# Reading an antibody interface on ribosomal protein bS6

The target, small ribosomal subunit protein bS6: MRHYEIVFMVHPDQSEQVPGMIERYTGAITEANGKIHRLEDWGRRQLAYPIQDLHKAHYVLMNVEAPAETIEELETAFRFNDAVLRNMVMRTKGAITEASPMAKAKDERDSRRGPAGDRSYDEANAEEIAE

The starting antibody Fv: VH: QVQLQQSDAELVKPGASVKISCKASGYSSDIYFMHWVKQKPEQGLEWIGYIIIGAGIIKYNEKFKGKATLTADKSSSTAYMQLNSLTSEDSAVYFCKMEQHDYWGQGTTLTVSS VL: DIVMTQSQKFMSTSLGNRVSVTCKASQNINLYVAWFQQKPGQSPKTLIYSNSKRASGVPDRFTGSGSGTDFTLTINNVQSEDLAEYFCQQTSYVPFTFGGGTKLEIK

Structure prediction before any mutation:
């Protein structure tokens, strides 16, 4: 088992697929006796540069402990899924469980708005009122 | 070995609220999905939404936004669904389900009657 | 919302036979269908997920197949305990919609 940090970016028009993607990818890890240490859905975010003429993408962060073979399968799944625009897989020294700066900023915003609503975290639109 | 124990059946009046619980035991993951499903006789099954316990991620079926509120208490391994402004259309059996493919609670029958 | 259609609401068969329960999605859902069994008065039980993966403890006589929009649950060597209603669910796009169900009767 090795520790990894995974970020994947999904086409903004395919956000409705993200819940199913997360469940399948985390399921593959747990079926291989791995563990999920952190999982964050950052929602649609403004891109610093366009990708395929897109200006937003739906970001997901995962910190996992898994066999290298399982991570290779995930990387293959990302490559063959047209909805996945980019992915980054980095080996880490150990489990990371603390909320990212992105998630902490979103939690503060959601507390001011109350408990309801879609929690697709879109940091690029933090100044906008509508959620 | 994994068990989901739901709270007891409820009989409530229209306009009230109810909070259904789902306690997980025999499961050791820190982050996991809990789905909620409604079943009415003759209408089949409807997906209400999920909460990812340990991650605080919640997704609702748009049909149930405003009707249902999903919460969880990770320390007690318990997920909750609150249903508000109850009407006879909310009378159903409600299930919790862990992960897409594994475990179902026994169901909680909700009857909304005057 | 993706509509999942189980065109046969009711099926009858005999012990030992092979039956197929079909489910059609209103758009391409790749392989992301699950199948559930529900006996009278019980909660559903997961049989198949991701089209063809059997849940833990599910007998080999239950198999899932299909892709895209057309999916099939096959029950080989039907047993008396297979008297139940069978549902499909798509798990590709929120909301995760169910088929209307197929009731299997064993003569």
């Amino acid at each position: 088992m090795r520790h990894y940090e995974i970020v994947f970016m999904v086409h903004p028009d395919q956000s409705e697929q993200v819940p199913g993607m997360i469940e399948r990818y985390t399921g593959a890890i747990t079926e291989a006796n791995g563990k999920i240490h952190r999982l964050e859905d950052w929602g649609r975010r403004q891109l610093a540069y366009p990708i395929q003429d897109l200006h937003k993408a739906h970001y997901v962060l995962m910190n996992v402990e898994a066999p290298a073979e399982t991570i290779e399968e995930l990387e293959t799944a990302f490559r063959f899924n047209d909805a996945v625009l980019r992915n980054m897989v980095m080996r880490t020294k150990g489990a990371i469980t603390e909320a990212s700066p992105m998630a902490k900023a979103k939690d503060e915003r959601d507390s001011r708005r109350g408990p309801a609503g879609d929690r697709s975290y879109d940091e690029a639109n933090a100044e906008e009122i509508a959620e | 070995q994994v068990q989901l124990q739901q709270s007891d059946a409820e009989l409530v009046k229209p306009g009230a609220s109810v909070k259904i619980s789902c306690k997980a035991s025999g499961y050791s993951s820190d982050i996991y999905f809990m789905h909620w499903v409604k079943q009415k006789p003759e209408q089949g099954l409807e997906w209400i939404g999920y909460i990812i316990i340990g991650a605080g991620i919640i997704k609702y079926n748009e049909k149930f936004k405003g009707k249902a509120t999903l919460t969880a208490d990770k320390s007690s391994s318990t997920a909750y669904m609150q249903l508000n402004s109850l009407t006879s259309e909310d009378s159903a059996v409600y299930f919790c389900k862990m992960e897409q493919h594994d475990y179902w609670g026994q169901g909680t029958t909700l009857t909304v009657s005057s | 919302d993706i509509v999942m259609t189980q065109s046969q609401k009711f099926m009858s068969t005999s012990l030992g036979n092979r039956v197929s329960v079909t489910c059609k999605a209103s758009q391409n859902i790749n392989l992301y269908v699950a199948w559930f069994q529900q006996k009278p008065g019980q909660s559903p039980k997961t049989l198949i997920y991701s089209n063809s993966k059997r849940a833990s403890g599910v007998p080999d006589r239950f198999t899932g197949s299909g892709s895209g929009t057309d999916f099939t649950l096959t029950i080989n060597n039907v047993q008396s305990e297979d008297l139940a209603e069978y549902f499909c669910q798509q798990t590709s796009y929120v909301p995760f919609t169910f088929g209307g169900g197929t009731k299997l009767e064993i003569k």

The Fv sits on a target helix running from Glu16 to Glu31 and on the neighbouring strand, Ile36 to Asp41. H: and L: mark heavy- and light-chain residues, numbered sequentially along each chain; unprefixed residues are the target's. All structures and binding outcomes here are computed predictions, not measurements.

## 1. CDR-H2, H3 and L3

Q: Consider H:Ala55→Val, H:His101→Asp and L:Tyr93→Phe. Do they raise, lower or preserve predicted binding?

A: They lower it. Valine only grazes Leu39, where alanine packed, and aspartate loses histidine's light touch on Glu31. Phenylalanine, lacking a hydroxyl, keeps the packing but drops the hydrogen bond to Gln17. The pose shifts and strand contacts loosen, so no single cause stands out.

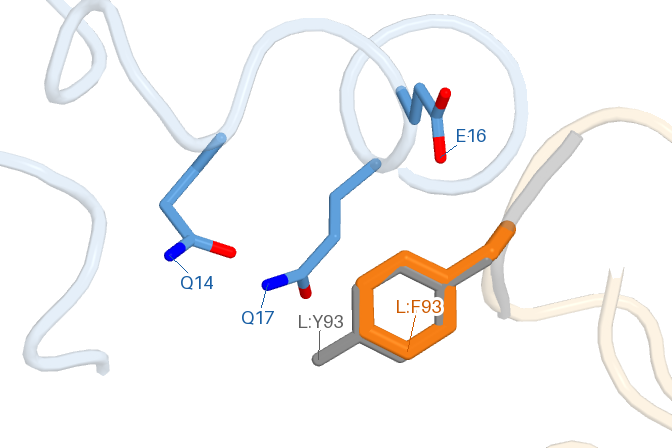
L:Tyr93→Phe beside Gln14, Glu16 and Gln17, with the old side chain gray, the new orange and the target blue. Here and below, any dashes link polar atoms that lie close in one sampled model; the text goes by what most predictions agree on, which may be fewer bonds.

## 2. CDR-H3 and L1

Q: Do H:Gln100→Tyr and L:Tyr32→Arg compromise predicted recognition?

A: Yes, severely. The original residues held Glu23 and Arg24. Now the Fv docks differently, with tyrosine on Met9 and Arg86 and arginine paired with Glu75. Placing arginine opposite Arg24 may disfavor the original pose.

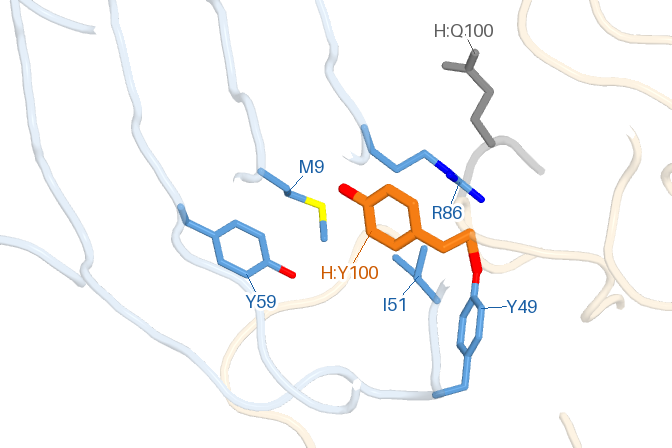
H:Gln100→Tyr near Met9, Tyr59 and Arg86, with the old binder laid onto the new pose.

## 3. CDR-H1

Q: How does H:Ser29→Asn stack up against the parent sequence on predicted binding?

A: Ahead, and it becomes the parent sequence. Serine had no steady contact and asparagine merely brushes Thr30, while L:Tyr49 loses its packing on Glu31. These contacts hardly explain the gain.

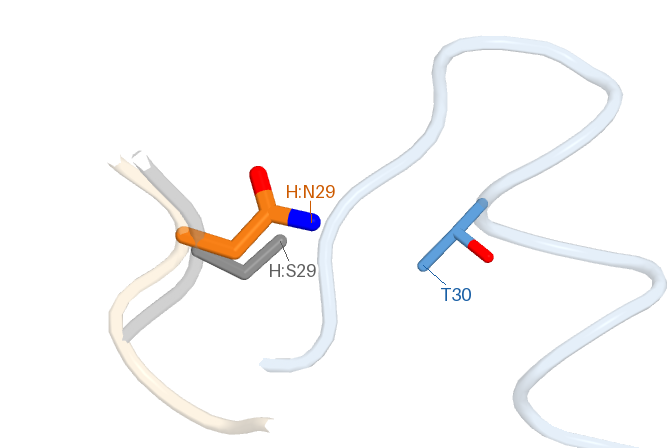
H:Ser29→Asn beside Thr30.

## 4. CDR-L3

Q: Consider L:Thr91→Ile with L:Phe96→Ile. Which way does predicted binding move?

A: Sharply down. The pose shifts, L:91 loses its backbone hydrogen bond to Arg24, and L:96 leaves Pro19 and Gly20. A flat ring probably covers the helix at glycine better than a short, branched chain, though either substitution could be responsible.

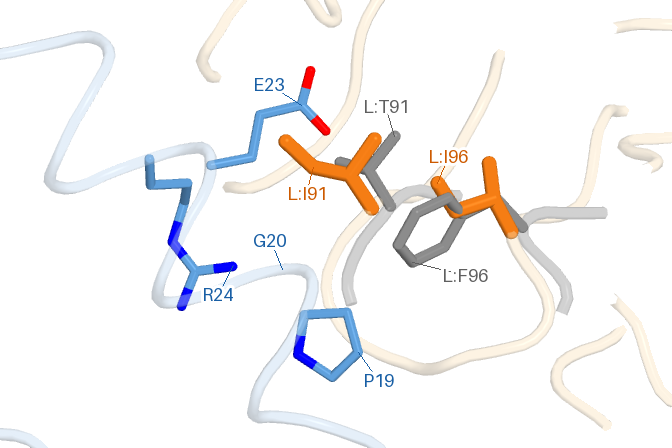
L:Thr91→Ile and L:Phe96→Ile near Pro19, Gly20, Glu23 and Arg24.

## 5. CDR-H2, H3 and L3

Q: Do H:Ile53→Arg, H:His101→Ala and L:Thr91→Ala compromise modelled recognition?

A: Yes. H:53 makes no steady contact either way, and alanine at L:91 keeps the backbone bond to Arg24. The pose shifts and the parent's hydrogen bond from H:His101 to Glu31 disappears, but its share of the loss is unknown.

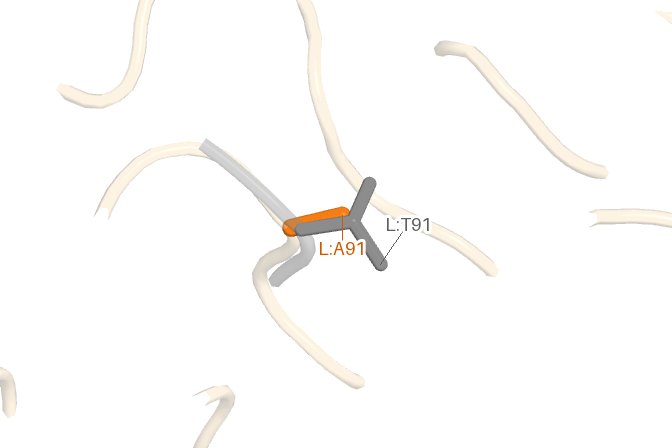
L:Thr91→Ala, with no target residue close enough to draw.

## 6. CDR-L3

Q: How does L:Ser92→Asp compare with the parent sequence on expected binding?

A: Far behind. Serine lay lightly against Glu16, Gln17 and Arg24; with aspartate, no reliable pose emerges. Repulsion from Glu16 plausibly outweighs any attraction to Arg24.

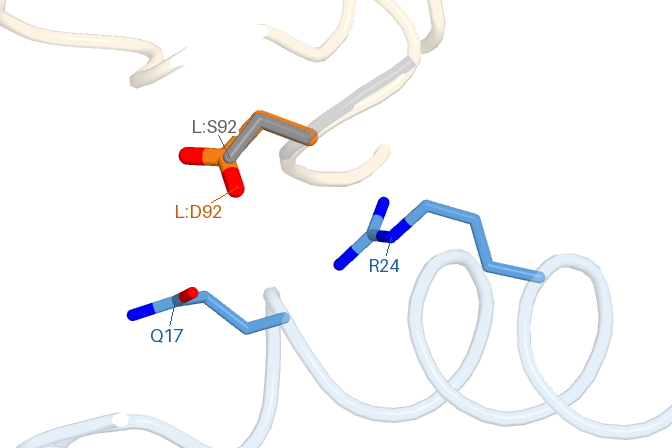
L:Ser92→Asp near Gln17 and Arg24, laid onto the earlier design's pose.

## 7. CDR-L3

Q: Consider L:Val94→Tyr. Does it raise, lower or preserve computed binding?

A: It lowers it. Both residues pack on Pro19 and bond backbone to backbone with Glu16, and H:Ile31 even gains His37. The contacts leave the loss unexplained; perhaps the ring is too bulky.

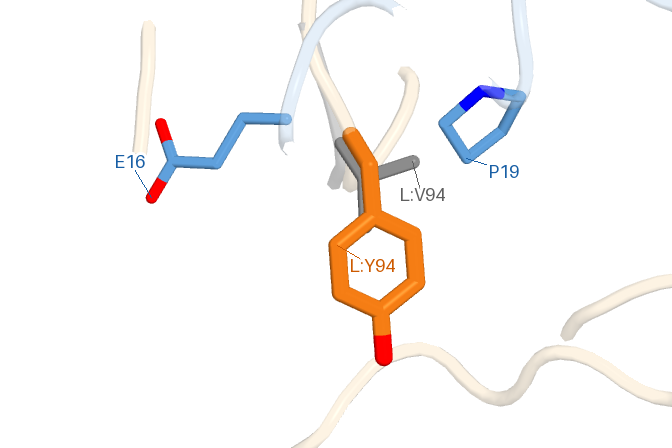
L:Val94→Tyr beside Glu16 and Pro19.

## 8. CDR-H1, H2 and the light framework

Q: Do H:Phe33→Ile, H:Tyr50→Lys and L:Tyr49→Gly compromise predicted recognition?

A: Yes, greatly. Isoleucine keeps Glu23 but loses Ile22. Lysine gains a salt bridge to Glu23 but gives up tyrosine's packing on Pro19, and glycine cannot reach Glu31. In the shifted pose H:His101 also leaves Glu31, while H:Asp102 brings a like charge near it. The salt bridge apparently cannot offset all this.

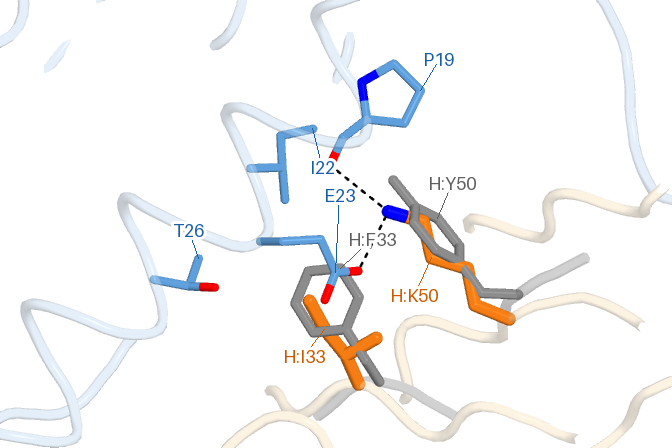
H:Phe33→Ile and H:Tyr50→Lys near Pro19, Ile22, Glu23 and Thr26.

## 9. CDR-H1 and H2

Q: Where does the mutant with H:Asn29→Tyr and H:Gly56→Asn stand on predicted binding?

A: Far behind the parent sequence. Yet tyrosine packs on Thr30, previously just brushed, and asparagine packs on Ile129 in the target's tail. Contacts cannot account for this, though the loop may need glycine's backbone freedom.

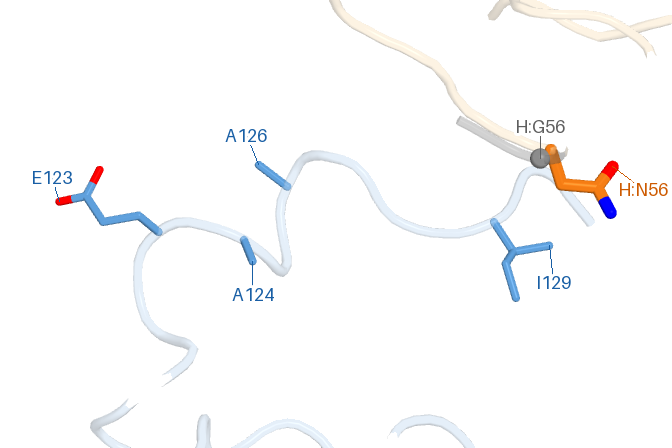
H:Gly56→Asn near Glu123, Ala124, Ala126 and Ile129.

## 10. CDR-H1 and L1

Q: Consider H:Phe33→Lys with L:Tyr32→Glu. What happens to modelled binding?

A: It falls steeply, with no dependable pose. The new charges look complementary to Glu23 and Arg24, but they replace rings that packed on those residues. Pairing charges may not repay the cost of stripping away their water.

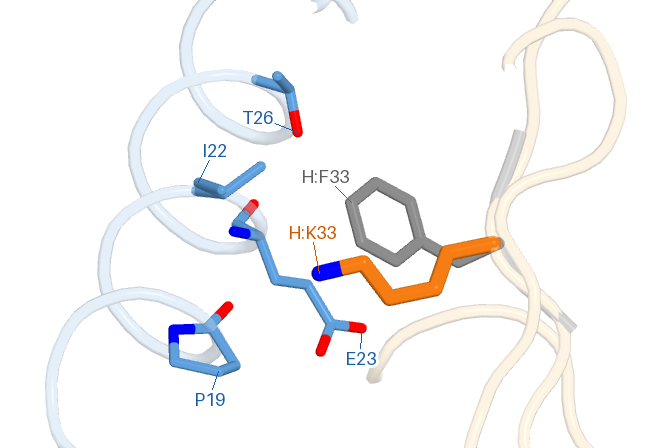
H:Phe33→Lys near Pro19, Ile22, Glu23 and Thr26, laid onto the earlier design's pose.

## 11. CDR-H1, H2 and L3

Q: Do H:Phe33→Met, H:Ile58→Leu and L:Tyr93→Arg compromise expected recognition?

A: Yes. Methionine keeps Glu23 but not Ile22, and H:58 still only skims the tail. Arginine packs on Glu16 and Gln17 without tyrosine's hydrogen bond. The pose shifts, and H:Ile31 trades Leu39 for His37, so several causes are possible.

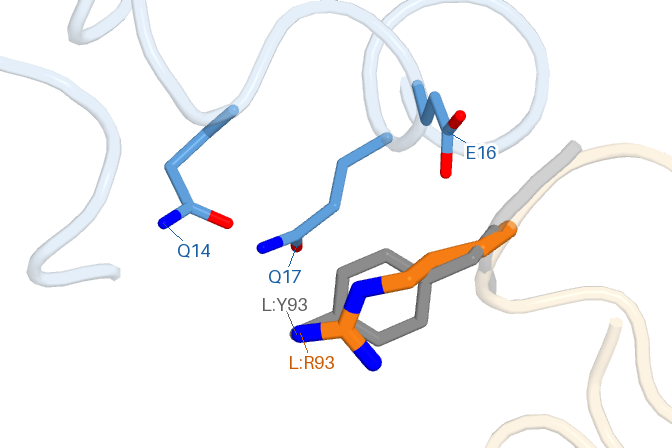
L:Tyr93→Arg beside Gln14, Glu16 and Gln17.

## 12. CDR-L1 and L3

Q: How does L:Tyr32→Phe with L:Tyr93→Leu stack up on predicted binding?

A: Behind the parent sequence. Both keep their packing partners, but the Gln17 hydrogen bond goes, as does H:His101's packing on Glu31. Each replacement of L:Tyr93 so far loses that bond, suggesting its hydroxyl matters, although none is tested alone.

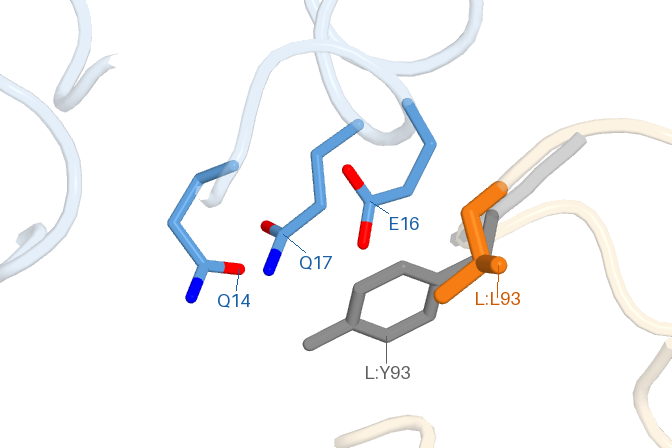
L:Tyr93→Leu beside Gln14, Glu16 and Gln17.

## 13. CDR-H3 and L3

Q: Consider H:Glu99→Ser with L:Ser92→Asn. Do they raise, lower or preserve predicted binding?

A: They raise it, and both enter the parent sequence. The pose shifts, though both positions keep the same faint contacts. Removing a negative charge near Glu23 may help. Asparagine, nearly aspartate's shape, is tolerated at L:92, which points to charge as the problem in mutant 6.

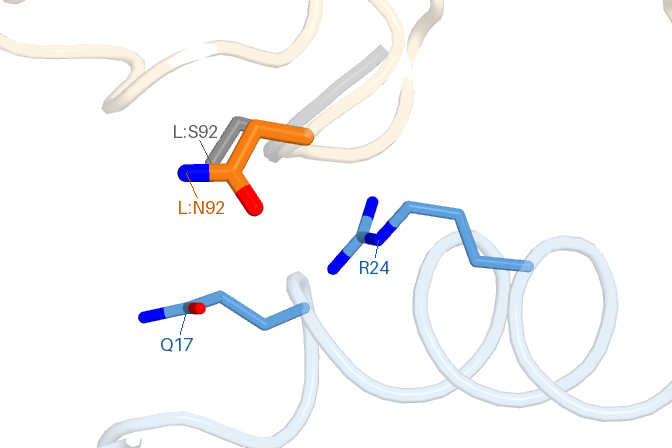
L:Ser92→Asn near Gln17 and Arg24.

## 14. CDR-H1 and the light framework

Q: Do H:Ile31→Leu and L:Tyr49→Asn compromise computed recognition?

A: No, it is about unchanged, and the parent sequence stays. Leucine keeps Ile36 and Leu39 but loses His37 and Arg38, while asparagine drops the hydrogen bond to Glu31. The lost contacts seem dispensable.

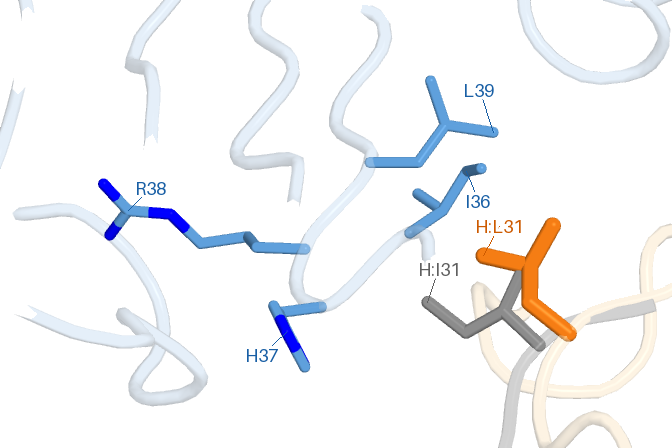
H:Ile31→Leu against Ile36, His37, Arg38 and Leu39.

## 15. CDR-H2 and L3

Q: How does the mutant with H:Tyr50→Met, H:Ile57→Asn and L:Phe96→Tyr fare on predicted binding?

A: It trails the parent sequence. Methionine packs on Pro19 but loses the bond to its backbone. Asparagine abandons Leu39 and Glu40, and tyrosine exchanges packing on Pro19 and Gly20 for a bond to Gly20's backbone. Reduced nonpolar contact is a plausible cost.

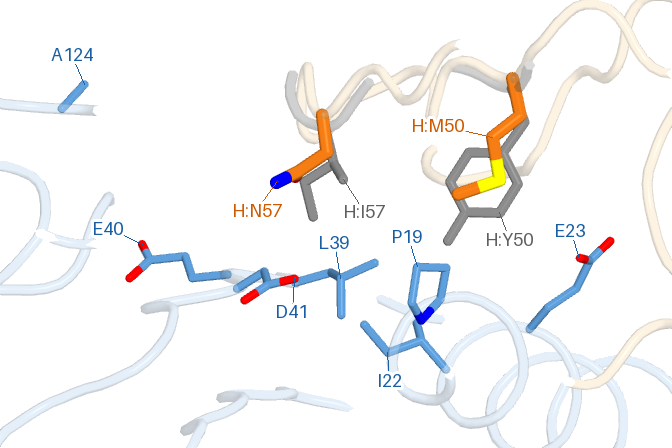
H:Ile57→Asn and H:Tyr50→Met near Pro19, Leu39, Glu40 and Asp41.

## 16. CDR-H1, H3 and L3

Q: Consider H:Phe33→Ile, H:His101→Pro and L:Val94→Thr. Do they raise, lower or preserve modelled binding?

A: They raise it, and all are kept. Threonine, shaped like valine but bearing a hydroxyl, retains the old contacts and adds hydrogen bonds to Glu16. As the pose shifts, H:Lys59 forms a salt bridge with Glu16 and H:Ile57 packs on Asp41. These gains may outweigh isoleucine's loss of Ile22 and proline's loss of Glu31, but no substitution is isolated.

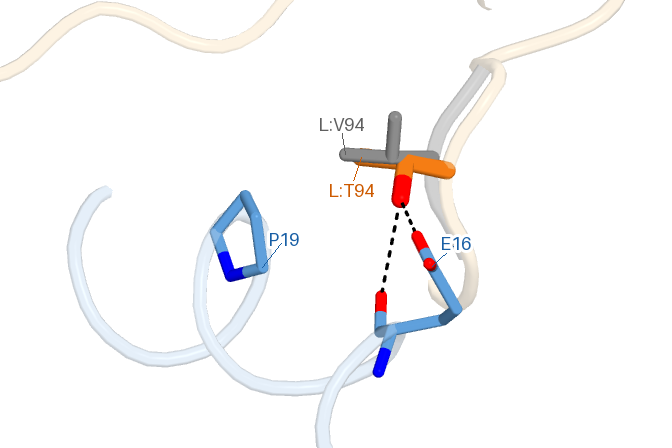
L:Val94→Thr beside Glu16 and Pro19.

## What the predictions favor

The best design combines mutants 3, 13 and 16, and is predicted to bind far better than the start, with a confidently modelled interface.

Its sequence: VH: QVQLQQSDAELVKPGASVKISCKASGYSNDIYIMHWVKQKPEQGLEWIGYIIIGAGIIKYNEKFKGKATLTADKSSSTAYMQLNSLTSEDSAVYFCKMSQPDYWGQGTTLTVSS VL: DIVMTQSQKFMSTSLGNRVSVTCKASQNINLYVAWFQQKPGQSPKTLIYSNSKRASGVPDRFTGSGSGTDFTLTINNVQSEDLAEYFCQQTNYTPFTFGGGTKLEIK

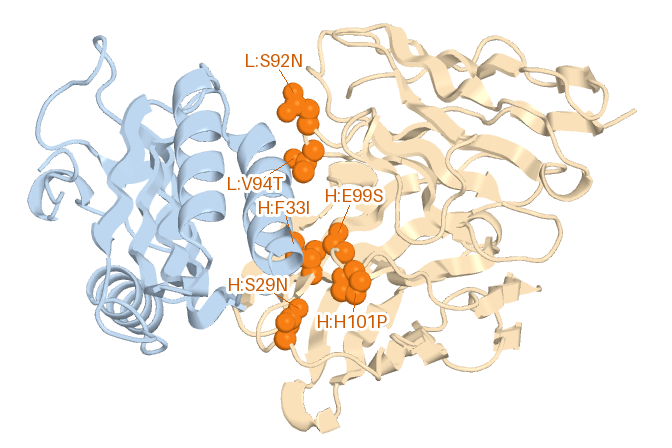
The final complex, with the target pale blue, the binder pale orange and side chains that differ from the start as orange spheres.

The predictions favor aromatic cover along the helix: H:Tyr50 and L:Phe96 over Pro19, and L:Tyr32 against Arg24. On the strand, Leu39 takes nonpolar side chains from H:Ile31, H:Ile52, H:Ala55 and H:Ile57.

The helix's polar groups suit hydrogen-bonding partners: L:Thr94 and H:Lys59 for Glu16, L:Tyr93 for Gln17, and H:His35 and H:Ser99 for Glu23, with nonpolar H:Ile33 alongside. The backbone of L:Thr91 holds Arg24. Contacts with Glu31 appear less important.

The predictions disfavor aspartate at L:92 and tyrosine at L:94. With less certainty, since those substitutions come in groups, they also disfavor an acid at H:99, replacing H:Gly56 or L:Tyr93, and exchanging the helix-facing rings for charges.